# Substitutions in a minibinder against Hcp

The target is Hcp, the tube protein of the bacterial type VI secretion system.

Target sequence: MAYQFYVSIKGTKQGMFRGESLREQYKDKIPGLRFAYEVKSPRDVASGLASGKHQHSFVAMTKQWGAATPQIFQACVTNELLPSVLFEFMHTSPEGVEEVYHTVKLTNASIAGIRQHIGDVDATAPAGQIDPNELETISFAFQTIEIENRTGKTAASDNWSAGRG

Starting binder sequence: GAEELFARFQEYVQRLAEESDDPDVVHDAEHALAMMRAMAENAGPEEKAKFMREAMERLMDLYPEFRDEAREFMRELNQ

This is the structural model for those sequences.
Amino acid sequence: MAYQFYVSIKGTKQGMFRGESLREQYKDKIPGLRFAYEVKSPRDVASGLASGKHQHSFVAMTKQWGAATPQIFQACVTNELLPSVLFEFMHTSPEGVEEVYHTVKLTNASIAGIRQHIGDVDATAPAGQIDPNELETISFAFQTIEIENRTGKTAASDNWSAGRG
Amino acid sequence: GAEELFARFQEYVQRLAEESDDPDVVHDAEHALAMMRAMAENAGPEEKAKFMREAMERLMDLYPEFRDEAREFMRELNQ
């Protein structure tokens, strides 16, 4: 049911990044199309035992080009520190109200990379599908990741650089 | 001082990212580099020292082949 998420980015140099949503209630937020993140325990090849620390992928998102695109570019090329990057995932409640049910928050993040691409400029989308052609995938490195599921009332966090504590 | 050590550690991590053929080492190095680049002009000496200490401890815990180099950086950090 919830098929979109919104991102809020705060930078030490640029402040809150501009919103890109055409929806008034989310005008200060950036709509996202794809989200990817993985955490795993590296294993010692010889022993098969866990090494004790987790390996966090960058958090990656895909979005349409918009008002925040130049700010994201500037943050990447100037290595701007991002105190907060908040991903808010929406669903429709049983009462029919759109609400945030799940969040991912990055603390002290930076933009590790941007890949801009244009999709099928000479092709039509498959039937029943509308995809924007101008897309960018943004990778975030981070110090702290916090994950909250509001429906389940659960939360967890981890710090990339800390030891086992 | 701390700024010079941070820059040298950043160079070392850069070489790990470029030269290692272990994808786990390359990934950790790339993550650390992204953070260090952001911290270079946006973090104070205490924050940089804390990050370096934690990154060196991570290297020593996960990758035994880099323990001697990580210990050398740690010794300089603690002077």

Every structure and every effect on binding described here is a computational prediction, not a measurement.

## N to Q at position 42

If N to Q is made at binder position 42, binding is likely to be better. This loop asparagine hydrogen-bonds to target T12 and touches L81. Glutamine keeps both contacts, meets K13 and E80, and hydrogen-bonds to the backbone of N79 and L81. Its extra methylene probably brings the amide within reach of that backbone. The mutant becomes the parent sequence.

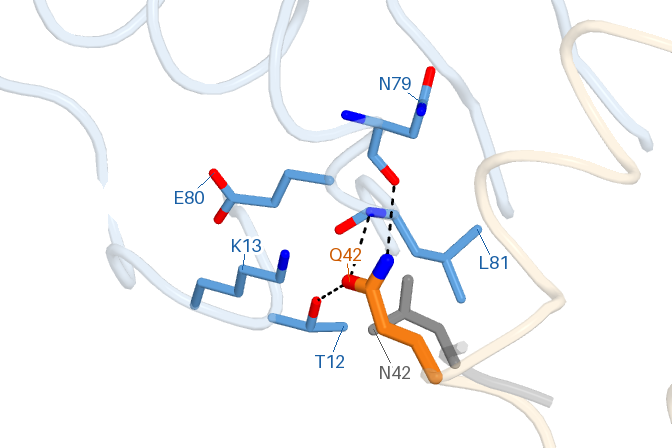
N to Q at position 42, with the old side chain gray, the new one orange, and target T12, K13, N79, E80 and L81 blue. Throughout, dashed lines are the polar contacts of just the one model drawn; the text goes by what most predictions agree on, which may be fewer bonds.

## D to Y at position 24 and A to V at position 34

With D to Y at position 24 and A to V at position 34, the predicted interface is better than the parent's. Both sit in helix 2. Tyrosine preserves the contact and backbone hydrogen bond with target Q55 and also reaches P42. Valine trades alanine's backbone hydrogen bond to target S110 for packing against S110, A112 and A141. Either larger side chain could help by covering more surface. Both join the parent sequence.

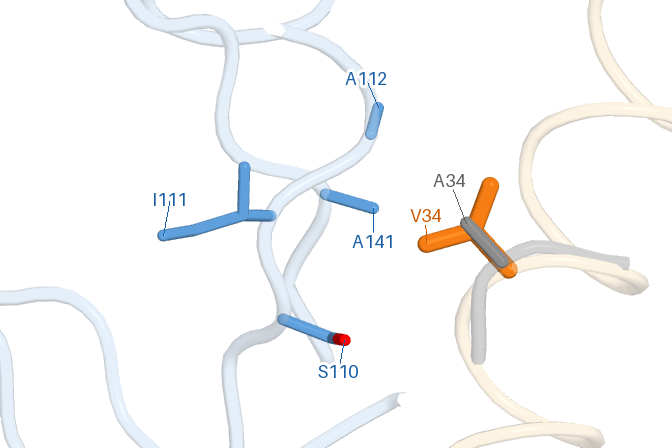
A to V at position 34, with target S110, I111, A112 and A141.

## H to L at position 31 and R to N at position 58

When H to L at position 31 and R to N at position 58 are introduced, predicted binding is greatly weakened. In the parent, H31 of helix 2 lies against target F58, A141, F142 and W160 and hydrogen-bonds to the F142 backbone. Binder R58, in helix 3, bonds to the backbone of target H54 and W160. Leucine has no polar group and asparagine is much shorter than arginine, so either could be responsible. The mutant cannot be placed reliably, and the parent stays.

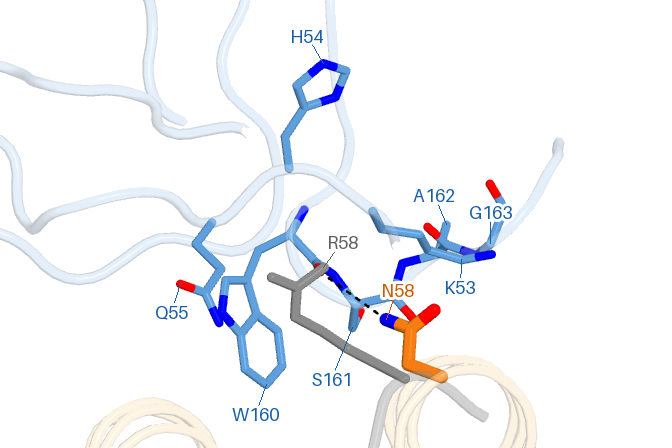
R to N at position 58, with target H54, W160 and S161.

## Y to V at position 24 and M to H at position 35

The mutant with Y to V at position 24 and M to H at position 35 is predicted to bind far worse, and its placement is uncertain. Valine may be too short to span target P42 and Q55 as tyrosine does. Histidine puts a polar ring where methionine, in helix 2, meets the nonpolar target residues A109, A141 and F142. The effects cannot be separated, and neither substitution is kept.

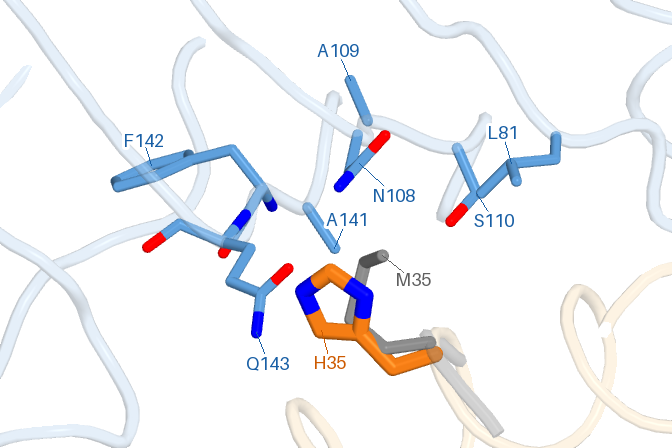
M to H at position 35, with target A109, A141 and F142.

## M to I at position 39

If M to I is made at position 39, binding is likely to be poorer. Both side chains only graze target L81 from helix 2, so the local contacts do not explain the result. Elsewhere, binder A55 loses contact with target W160, perhaps because the branched isoleucine shifts the helices. Methionine stays.

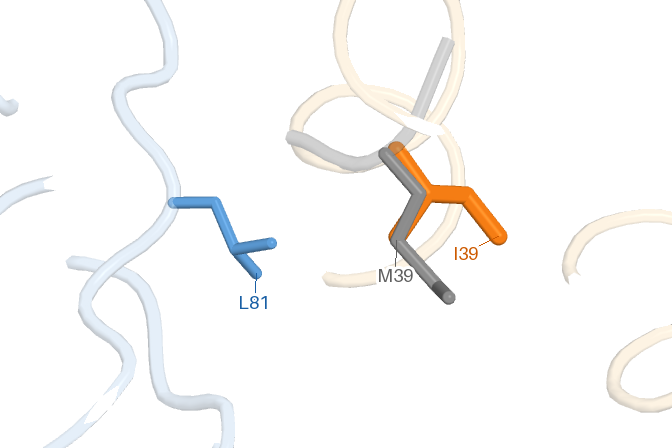
M to I at position 39, with target L81.

## M to L at position 35

With M to L at position 35, the predicted interface is about as good as the parent's. Leucine still rests against target A141 and F142 but no longer reaches A109. A nonpolar side chain of similar size seems sufficient here. With no clear gain, the parent keeps methionine.

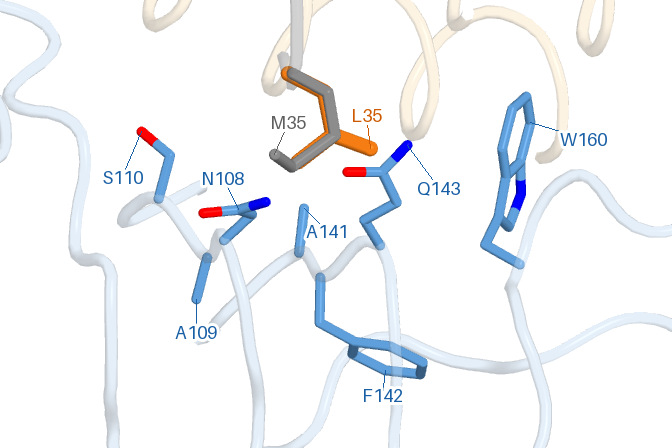
M to L at position 35, with target A109, A141 and F142.

## D to L at position 28

When D to L is introduced at position 28, predicted binding is weakened. The helix 2 aspartate hydrogen-bonds to target Q55 and touches W160, whereas leucine retains only W160. Binder V34 also loses target S110, and binder R58 loses its H54 hydrogen bond and its W160 packing. The bond to Q55 may help seat both helices, so a nearby tryptophan does not necessarily call for a hydrophobic partner. Aspartate stays.

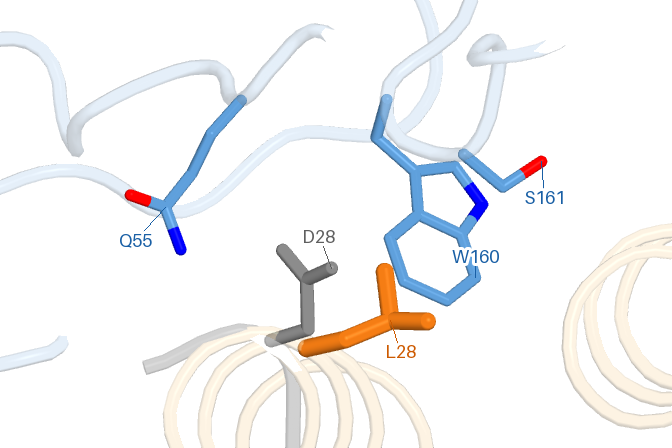
D to L at position 28, with target Q55 and W160.

## R to S at position 37 and A to Q at position 38

The mutant with R to S at position 37 and A to Q at position 38 is expected to bind far worse, and no dependable arrangement of the complex emerges. In the parent, these helix 2 residues touch target N79 and L81, respectively. Serine may fall short of N79, or glutamine may crowd L81 where alanine fits. Both are discarded.

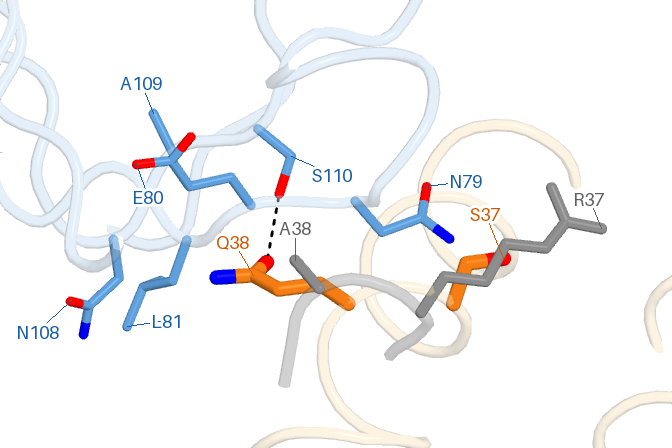
R to S at position 37 and A to Q at position 38, with target N79 and L81.

## H to F at position 27

If H to F is made at position 27, binding is likely to be much poorer. The helix 2 histidine touches target Q55, S57 and F58 and hydrogen-bonds to the H56 backbone. Phenylalanine lies along Q55, H56 and S57 but loses F58 and cannot form that bond. Binder V34 and A55 also part from target S110 and W160. An aromatic ring alone is apparently not enough, and histidine stays.

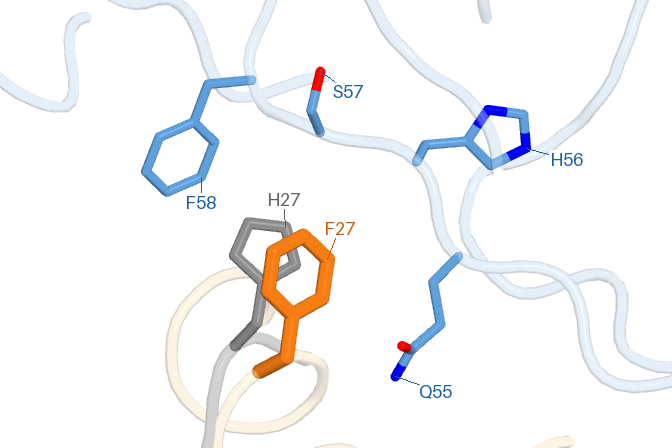
H to F at position 27, with target Q55, H56, S57 and F58.

## R to V at position 58 and L to F at position 62

With R to V at position 58 and L to F at position 62, the predicted interface is far worse than the parent's. Valine gives up arginine's hydrogen bonds and only brushes target S161 and R164. Further along helix 3, phenylalanine keeps leucine's contact with target K53 and adds G52 and R164. The lost bonds are a plausible cause, though the bulkier ring may contribute. Neither is kept.

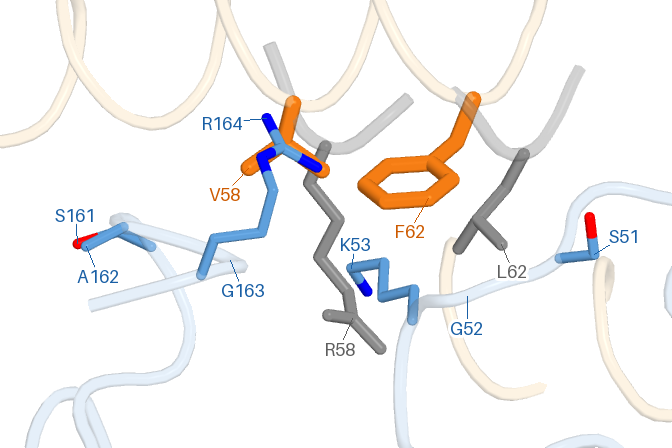
R to V at position 58 and L to F at position 62, with target G52, K53, S161 and R164.

## D to E at position 22 and E to R at position 54

When D to E at position 22 and E to R at position 54 are introduced, predicted binding is weakened. Loop position 22 has no consistent target contact either way. In helix 3, E54 hydrogen-bonds to target Q143 and S161, while arginine merely touches N159. Binder A55 also loses target W160. Removing the hydrogen-bond acceptor at 54 is the likelier cause, though it is not tested alone. The parent stands.

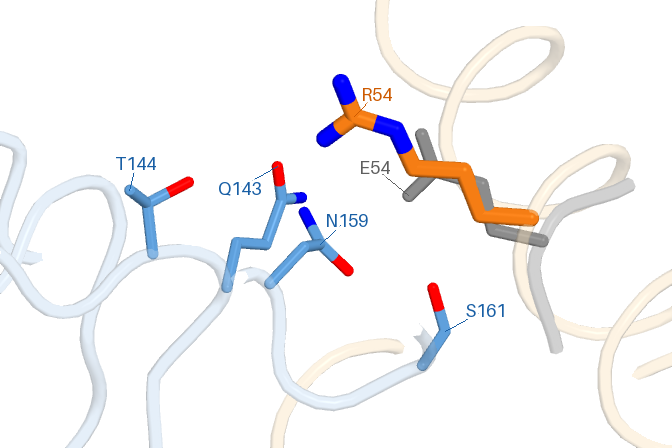
E to R at position 54, with target Q143, N159 and S161.

## V to A at position 34 and R to Y at position 58

The mutant with V to A at position 34 and R to Y at position 58 is predicted to bind far worse. Alanine regains the backbone hydrogen bond to target S110 but gives up valine's packing. Tyrosine touches target K53 and W160 and still bonds to the H54 backbone, yet loses the W160 hydrogen bond and the S161 contact. Binder A55 leaves W160 too. Either substitution could account for the decline, and both are dropped.

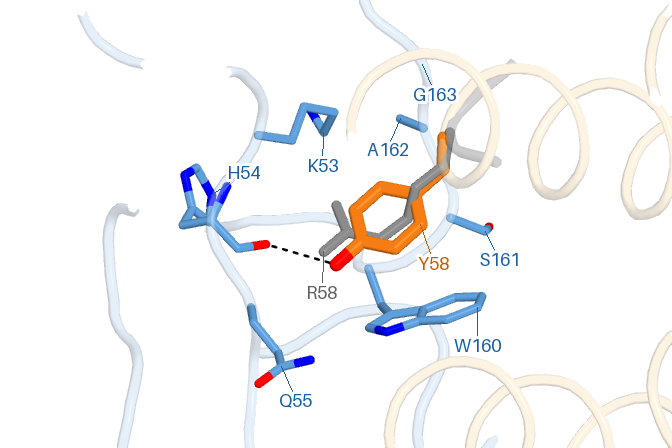
R to Y at position 58, with target K53, H54, W160 and S161.

## R to E at position 37 and D to E at position 61

If R to E at position 37 and D to E at position 61 are made, binding is likely to be poorer. Position 37 still touches target N79 despite the reversed charge. In helix 3, D61 forms a salt bridge with target K53, whereas glutamate only skims S51. Keeping a charge does not guarantee keeping its partner, although the substitution at 37 may also matter. The parent is unchanged.

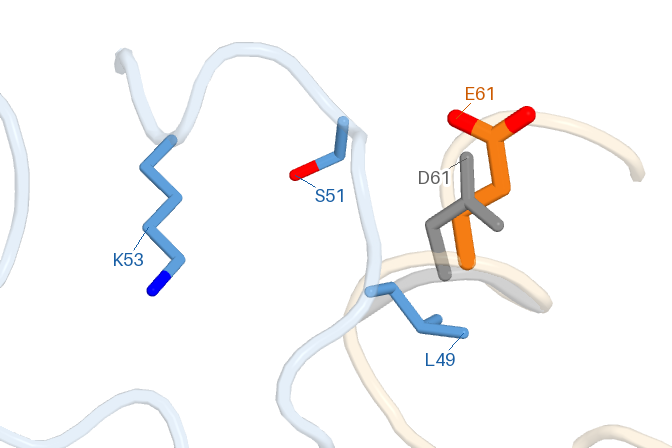
D to E at position 61, with target S51 and K53.

## R to Q at position 58

With R to Q at position 58, the predicted interface is worse than the parent's. Glutamine still touches target W160 but loses S161 and the hydrogen bonds to the H54 and W160 backbone. Arginine's length and guanidinium group probably let it bridge these target segments, which no replacement is seen to do. Arginine stays.

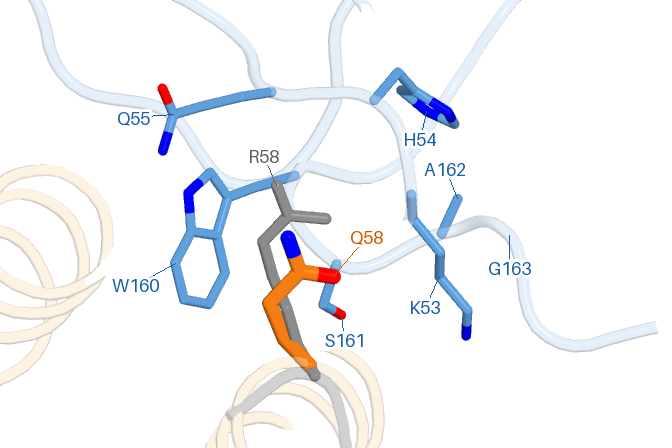
R to Q at position 58, with target H54, W160 and S161.

## Q to N at position 42

When Q to N is introduced at position 42, predicted binding is weakened. Asparagine holds target T12 and L81 but loses K13, E80 and the backbone hydrogen bonds. Binder M35, A55 and R58 also lose target A109, W160 and S161, respectively. This reversal supports the idea that the amide needs the longer reach, and glutamine stays.

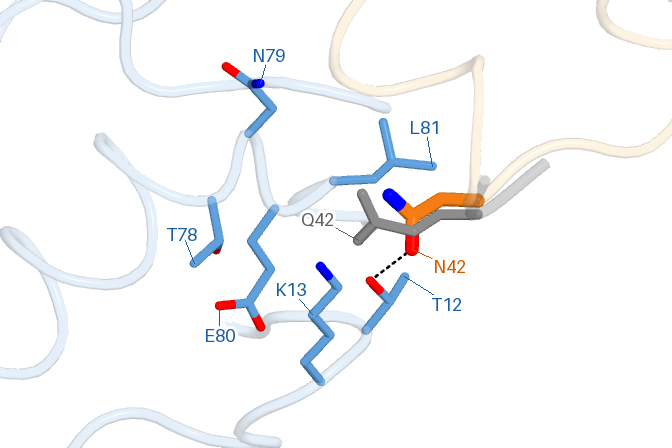
Q to N at position 42, with target T12, K13, N79, E80 and L81.

## What Hcp wants from a binder

The best design carries D to Y at position 24, A to V at position 34 and N to Q at position 42. It has a confidently modelled interface and is predicted to bind far better than the starting binder.

Final binder sequence: GAEELFARFQEYVQRLAEESDDPYVVHDAEHALVMMRAMAEQAGPEEKAKFMREAMERLMDLYPEFRDEAREFMRELNQ

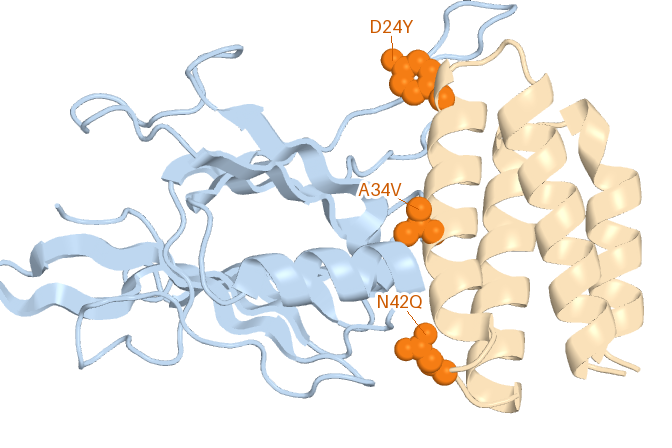
The final complex, with the target pale blue, the binder pale orange and the side chains that differ from the start as orange spheres.

The predictions favor polar side chains that reach the target's backbone: binder H27 to H56, Q42 to N79 and L81, and R58 to H54 and W160. They also favor D28 as a partner for target Q55. Each of these is supported by a single substitution. Binder H31 at target F142, E54 at Q143 and S161, and D61 at K53 look worth keeping, though each is changed only in a double mutant.

For packing, the predictions favor methionine or leucine at binder position 35, against target A141 and F142, and methionine over isoleucine at 39. Y24 and V34 are favored as a pair. Binder A32, F51 and A55 surround target W160, but none is varied.

The predictions argue against replacing hydrogen-bonding residues with hydrophobic ones and against shortening the side chains at 42 and 58. More tentatively, they disfavor a polar ring at 35, added bulk at 38 and a reversed charge at 54.